Target, a PAS domain S-box-containing protein from Duganella: MTNAFAFPAYVEISQVMDWLQDETGEPLLGSDTELRDIIALMPHPLFIKNSQSQVVMMNQACEALWGVSSAEAVGTNGSAHLPPEQIKLLRQHDLHAFASNRTCIDEAYVWNKVRQGMGWLLTYKRPTYRRDGTPHLLICSAIDITERKQKEAALEQALEQTRQVAAQQRDAMESQHRRLALDTQDNLAQNLLALKLDITMLHARTGEQQPLLHERAAQAMETLNASISAVRDIINELHPATLELGLSAAIEWQLQQMARRQGLQYRLLIPHDSATLDQQQTSAVYHVVQAGLHYLVAGASQLQVELDLQPARLTITLSSDHAGTGDTTPLYAMQERLATLGGTLAVAARSLQITI

Starting design, an 85-residue minibinder: MRYLKEKYGERAVLRMYRRIFEDAVRILDMSPEDNFRALERYIRDNDFEDDQLNYILTKVHLSFPPEDGIFERLHEAIVRYLMSR

Computed backbone of the complex, before any changes:
């Protein structure tokens, strides 16, 4: 052997047989009969076709796979176990393998006689050639991959269903928070502010002539102001009231809250603010921006938002002074929401660009 | 507030709030001495009901941080109007 480390395109069985020797140099595989026994008993389906796609040989594992004996299959082109249309398809695959002069791998959806139904067959096909270069034999191995294909399809379906349920749960929670915010506004915040008006007027009318009443009104206002501030924070945490004032106001409020909580600085640029959005569009874009800012905020000391809101085109650019984290989960949620709005997301190391 | 929603419907109340808010913002862009007096005149000229004033005040309170001073100016103008009638 001239090169023990050469990778084979041309390794012959006789060379393999030389490598399989005992310590005395005797071949471990002594005859064609022993080699035939090894092939016959291999648990892996093996078969050989000639250049006309006719079966020349098949092992026991292949007989079990196809549900036919070697005696029935040898000399046929697959007619012992396949319909004519599928025979033509597999013949085209065989011709392609011979033209390519390499091992070809096919997946085919074919009739399986044992299953009495359709199944997926993965087939490896290695062509061989005569000395003059003409096609000779096609050495094949086949595997039934139907169960694998079914498991892959079921997993893909389960993943898609999980994504849909998560989106529905998010939408339901946002709707519930909006209803709770409106209920709290109508049933608590308005009553507290009406009371503040009354107490303020009582305080103004009592003056220094009624110092005990004046002081009691002032104490009541102080307690009431704390409650009014707390309710404001609760309502805006659930559903920002600034959304009724427009997208730019809501985004500025969000930046202010993030700056306060994270100890960072922000810059808001609004080249154009002339787009008209309905309530649902405004809320959807607000939440997309929120997700983008949460993606960019990690490690940041400064955030910038540019709102170019024109009637024909909304362009929103979010940027940071630090590269984002490796967690891309918010980006997938942004892309999914933007798709329903007809928009796109462009991602860079320190910025996100939203176009609608 | 429940009374106004029952009488006029939620959409009508929201349109009233938006119009009045837009007017108030325009007035608040004036000088401090001018905007306070102008805001009082605006409230008086439109003869708002107490429930309307409270609704507007509530929405302004929810929508603006206290540092802007918008809520406090509107609140003081409403109080002075209510005390003057």
């Amino acid at each position: 052997m001239t090169n023990a480390f050469a990778f084979p395109a041309y390794v012959e069985i006789s060379q393999v047989m030389d490598w399989l020797q005992d310590e005395t140099g005797e071949p471990l595989l002594g005859s064609d009969t022993e080699l035939r026994d090894i092939i016959a008993l291999m648990p892996h389906p093996l078969f050989i076709k000639n250049s006309q796609s006719q079966v020349v040989m098949m092992n026991q594992a292949c007989e079990a796979l196809w549900g036919v004996s070697s005696a029935e299959a040898v000399g046929t082109n697959g007619s012992a176990h396949l319909p004519p249309e599928q025979i033509k398809l597999l013949r085209q695959h065989d011709l392609h393998a011979f033209a390519s002069n390499r091992t070809c791998i096919d997946e085919a959806y074919v009739w399986n006689k044992v299953r009495q139904g359709m199944g997926w067959l993965l087939t490896y096909k290695r062509p061989t050639y005569r000395r003059d270069g003409t096609p000779h034999l096609l050495i094949c191995s086949a595997i039934d991959i139907t169960e694998r294909k079914q498991k892959e399809a079921a997993l893909e379906q389960a993943l898609e269903q999980t994504r849909q349920v998560a989106a529905q749960q998010r939408d339901a929670m946002e709707s519930q928070h909006r209803r709770l915010a409106l209920d709290t506004q109508d049933n608590l915040a308005q009553n507290l502010l009406a009371l503040k008006l009354d107490i303020t007027m009582l305080h103004a009318r009592t003056g220094e002539q009624q110092p005990l009443l004046h002081e009691r009104a002032a104490q009541a206002m102080e307690t009431l102001n704390a409650s009014i501030s707390a309710v404001r924070d609760i309502i805006n945490e659930l559903h920002p009231a600034t959304l009724e004032l427009g997208l730019s106001a809501a985004i500025e409020w969000q930046l202010q809250q993030m700056a306060r909580r994270q100890g960072l600085q922000y810059r808001l640029l609004i080249p154009h603010d002339s787009a008209t959005l309905d309530q649902q569009q405004t809320s959807a874009v607000y939440h997309v921006v929120q997700a983008g800012l949460h993606y960019l905020v990690a490690g940041a000391s400064q955030l910038q938002v540019e709102l170019d809101l024109q009637p024909a085109r909304l362009t929103i650019t979010l940027s940071s002074d630090h590269a984002g984290t490796g967690d891309t989960t918010p980006l997938y949620a942004m892309q999914e929401r933007l798709a329903t709005l007809g928009g796109t997301l462009a991602v860079a190391a320190r910025s996100l660009q939203i176009t609608i | 507030m429940r009374y106004l929603k029952e009488k006029y419907g939620e959409r009508a109340v929201l349109r009233m709030y938006r119009r009045i808010f837009e007017d108030a913002v325009r007035i608040l862009d004036m000088s401090p001495e001018d905007n306070f007096r102008a805001l009082e005149r605006y409230i008086r000229d439109n003869d708002f009901e107490d429930d309307q004033l409270n609704y507007i005040l509530t929405k302004v309170h929810l929508s603006f941080p206290p540092e802007d001073g918008i809520f406090e100016r509107l609140h003081e103008a409403i109080v002075r109007y209510l005390m003057s009638r």

The site lay on the target's helices. Binder helix 3 sat against target A189, Q190, L193, I228 and R232, helix 4 covered the stretch from L193 to R205, and helix 1 reached D186, E244 and L245. All structures and outcomes were computed, and none was verified experimentally.

## Candidate 1: Y55E and E67D

The binder with Y55E and E67D was predicted to bind about as avidly as the starting design, which remained the baseline. Binder Y55 in helix 3 grazed target Q185 and Q190, while E55 grazed only Q190. Loop position 67 made no lasting contact with either acidic side chain.

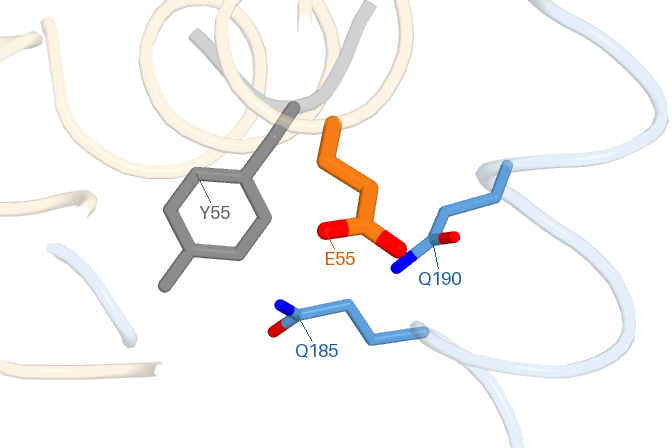
Y55E near target Q185 and Q190, with the old side chain in gray, the new in orange and target residues in blue. These views use one predicted model apiece and draw its polar contacts as dashes; some don't hold up in repeat predictions, and the text doesn't count them.

## Candidate 2: Y17F

Benchmarked against the baseline, Y17F ranked about equally for predicted binding and was not kept. Neither ring engaged the target steadily from helix 1, so removing the hydroxyl cost no contact.

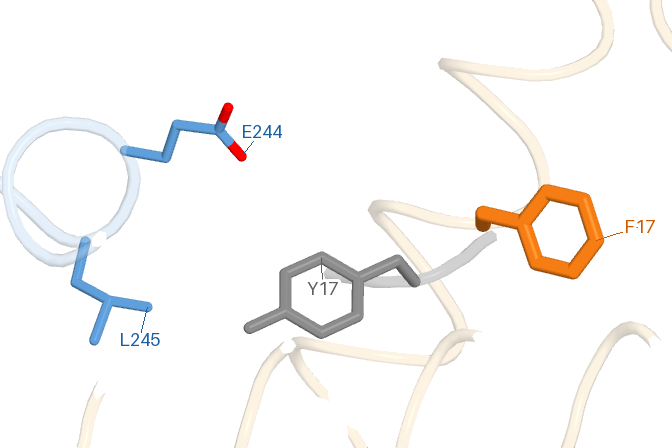
Y17F with target E244 and L245.

## Candidate 3: L14R and H61Y

With L14R and H61Y, predicted affinity went up, and both entered the baseline. In helix 1, L14 had no stable contact, whereas R14 lay against target L182 and formed a salt bridge with D186. In helix 3, Y61 kept the histidine's packing against target L193, I228 and R232 but lost its hydrogen bond to the I228 backbone. Either mutation, or both, could have supplied the gain.

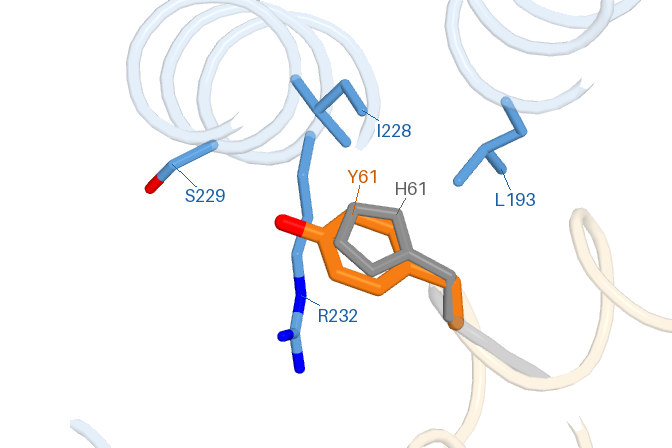
H61Y among target L193, I228, S229 and R232.

## Candidate 4: N54F and M83H

The binder with N54F and M83H was expected to bind far less avidly than the baseline and was discarded. Binder N54 had hydrogen-bonded to the target backbone at Q190 and A194, and M83 in helix 4 had rested against target M201, A204 and R205. The variant could not be placed reliably on the target. Phenylalanine cannot make those hydrogen bonds, and histidine is more polar and less flexible than methionine, so either change may have been harmful.

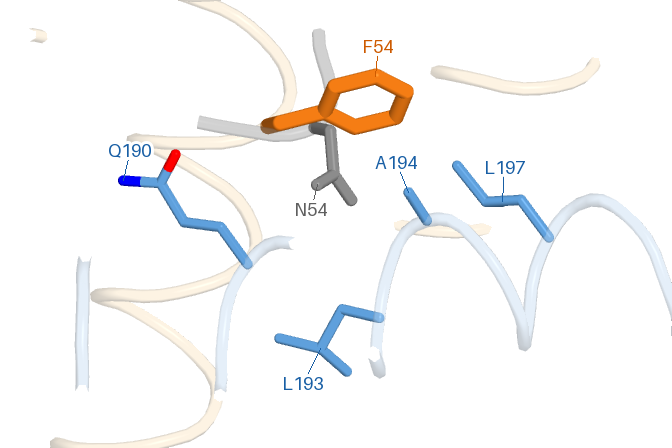
N54F with target Q190, L193, A194 and L197.

## Candidate 5: F48L

Against the baseline, F48L ranked higher for predicted binding and was carried forward. This loop position had no persistent target contact before or after. Target L193 gained contact with binder N54 and lost it with T58 and Y61, a shift that did not clearly explain the improvement.

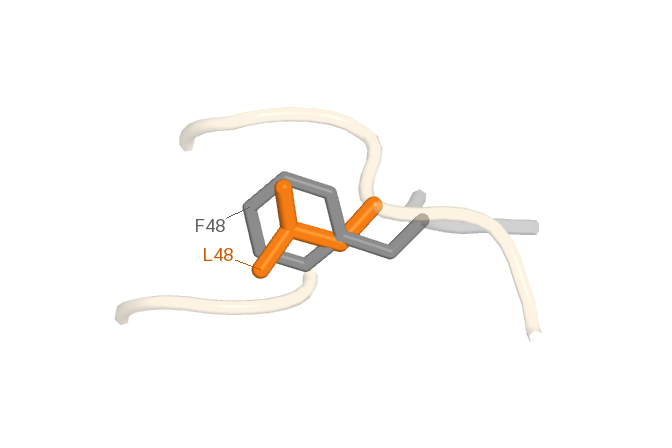
F48L, with no target residue near enough to be drawn.

## Candidate 6: V25R

Predicted affinity for the V25R variant rose, making it the baseline. Where V25 in helix 1 had not engaged the target, the longer, positively charged arginine formed a salt bridge with target E252. Packing also appeared between binder Y17, F21 and L62 and target L245, A249 and A241, respectively. These gains apparently outweighed the loss of the salt bridges from binder K5 and R14 to target D186.

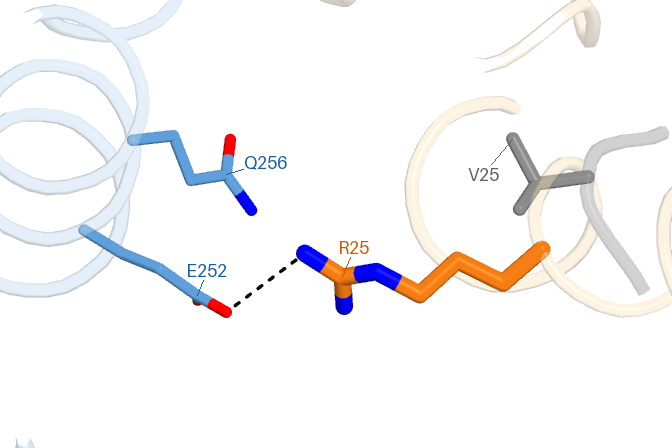
V25R near target E252 and Q256, with the old binder superimposed on the new pose.

## Candidate 7: E67A

The binder with E67A was predicted to bind less avidly than the baseline, so E67 stayed. By this stage, the loop glutamate lay against target R260 in a salt bridge, which the short, uncharged alanine could not maintain. Binder P65 picked up target W253, but the recently gained packing of Y17, F21 and L62 disappeared. Both losses probably contributed.

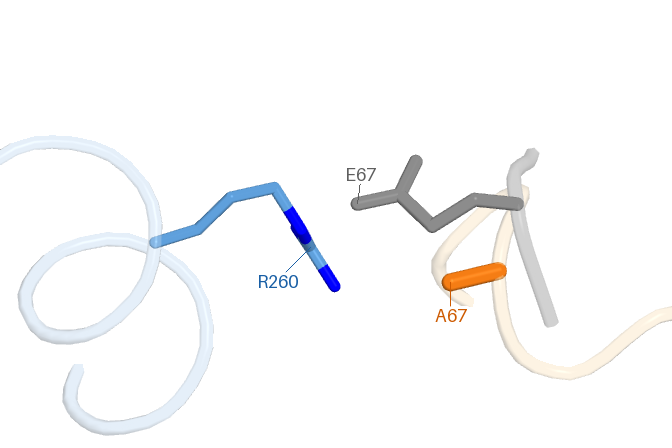
E67A beside target R260.

## Candidate 8: K5R, D45E, Y55Q and P65D

Compared with the baseline, the variant with K5R, D45E, Y55Q and P65D ranked higher for modelled binding, and all four mutations were adopted. Loop residue P65 had only skimmed target Q256, Q257 and R260, whereas D65 packed against R260 and paired with its charge. Binder positions 5 and 45 remained without steady contacts, and position 55 still just brushed target Q190. Elsewhere, binder Y17 and K59 gained packing against target E244, and binder L57 against target L193. The new salt bridge was a plausible contributor, although no candidate isolated it.

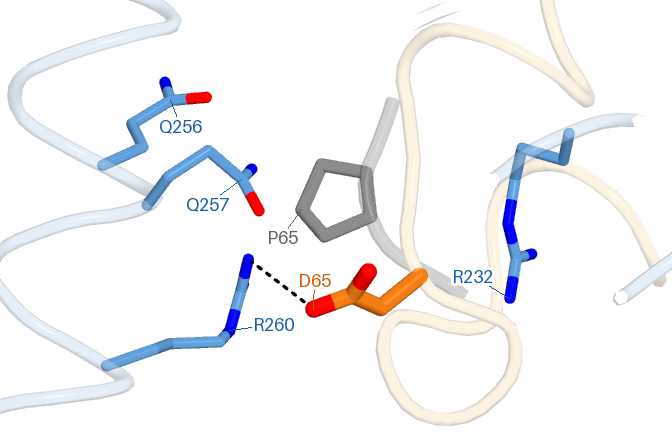
P65D with target R232, Q256, Q257 and R260.

## Candidate 9: R14V

Predicted affinity for the R14V variant stayed about the same, and the baseline kept R14. The arginine now hydrogen-bonded to the backbone of target E244, while valine made only glancing contact with E244 and L245. That bond therefore appeared dispensable.

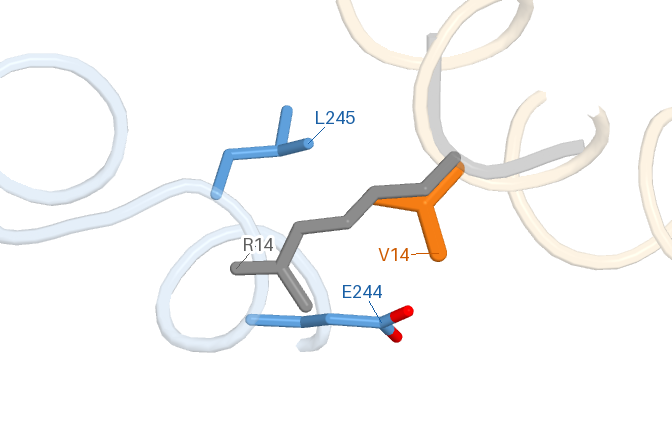
R14V near target E244 and L245.

## Candidate 10: Y61W

The binder with Y61W was expected to bind about as avidly as the baseline and was not adopted. Binder Y61 packed against target I228 and R232 and hydrogen-bonded to the S229 backbone. The larger tryptophan gave up that bond but also reached target A189, L193 and V231, while binder N54 and L57 lost contact with L193. Gains and losses seemed to cancel.

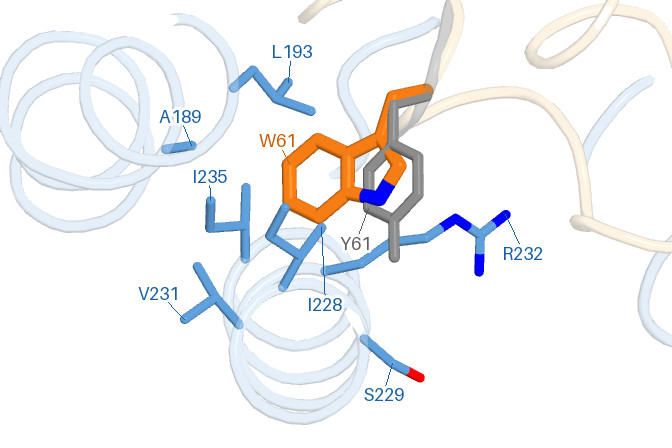
Y61W among target A189, L193, I228, S229, V231 and R232.

## Candidate 11: T58I

Benchmarked against the baseline, T58I ranked far lower for predicted binding and was rejected. In helix 3, T58 sat against target A189 and Q190, and isoleucine added Q185 and L193. However, binder L57 lost target L193, and binder R14 lost its bond to target E244. The bulkier, nonpolar side chain may have disturbed the fit, though the contacts did not explain so large a drop.

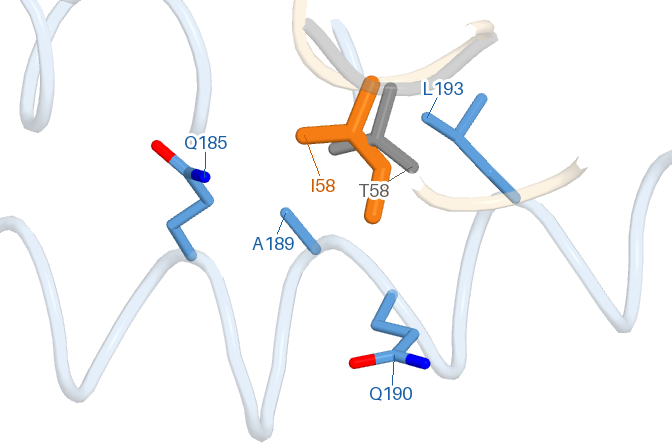
T58I with target Q185, A189, Q190 and L193.

## Candidate 12: R14K, K59R, D65K and D68L

With R14K, K59R, D65K and D68L, predicted affinity fell sharply, and the baseline stood. Binder R14 and K59 had engaged target E244, while D65 and D68 had formed salt bridges with target R260. No dependable bound arrangement emerged for the variant. Reversing one loop charge and removing the other would plausibly undo the attraction to R260, but the effects of the four mutations could not be separated.

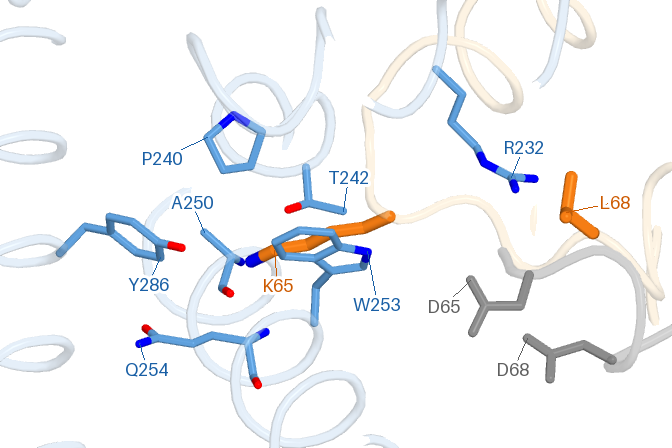
D65K and D68L, with the variant overlaid on the earlier design's pose, near target residues including R232, T242 and W253.

## Candidate 13: Y61L

The binder with Y61L was predicted to bind less avidly than the baseline and was set aside. Leucine contacted target L193, I228 and R232 but lacked the tyrosine's bond to S229. Packing of binder F21 against target T242, and of binder L57 against target L193, was also lost. Since tryptophan had been tolerated without the S229 bond, the missing aromatic ring was the likelier cause.

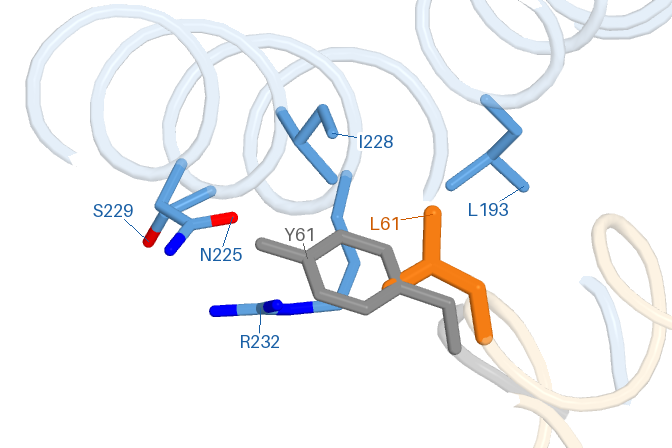
Y61L among target L193, N225, I228, S229 and R232.

## Candidate 14: Q55L

Relative to the baseline, Q55L ranked far lower for computed binding and was dropped. Leucine settled against target Q190, which glutamine had only brushed. In helix 1, R18 lost its packing with target L245, F21 lost target T242 and A249, and E10 approached the like-charged target E244. Tyrosine, glutamate and glutamine had all been tolerated at position 55, suggesting that a wholly nonpolar side chain there shifted the binder unfavorably.

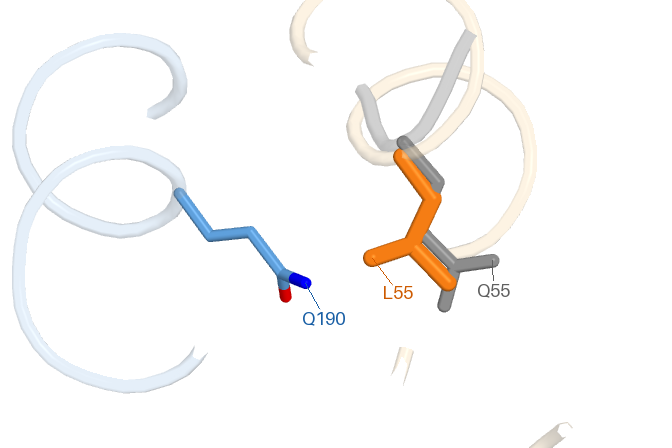
Q55L beside target Q190.

## Resulting design and target preferences

The best design was candidate 8, which ranked far above the start for predicted binding and carried K5R, L14R, V25R, D45E, F48L, Y55Q, H61Y and P65D.

Its sequence: MRYLREKYGERAVRRMYRRIFEDARRILDMSPEDNFRALERYIRENDLEDDQLNQILTKVYLSFDPEDGIFERLHEAIVRYLMSR

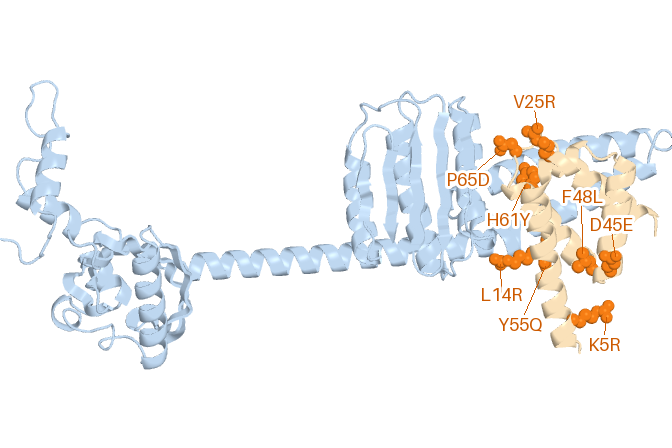
The final complex, with the target in pale blue, the binder in pale orange and side chains that differ from the start as orange spheres.

The predictions favored an interface built around binder helix 3. There, N54 hydrogen-bonded to the target backbone, the compact T58 fitted against target A189 and Q190, and K59 paired with target E244. Leucines at 57 and 62 supplied nonpolar packing, and a large aromatic at 61 suited target I228 and R232. In helix 4, F71, H75, I78, V79, L82 and M83 offered a mostly hydrophobic face to target L193, L197, T200 and M201. In helix 1, Y17, R18 and F21 gathered around target L245.

Acidic loop residues at binder positions 65 and 68 complemented target R260. Arginine at 25 and leucine at 48 were also favored, although neither held a steady target contact in the final model. The predictions argued against leucine at 55 or 61, isoleucine at 58, N54F combined with M83H, and designs that removed acids from positions 65 to 68. Extra nonpolar contact alone did not ensure higher predicted affinity.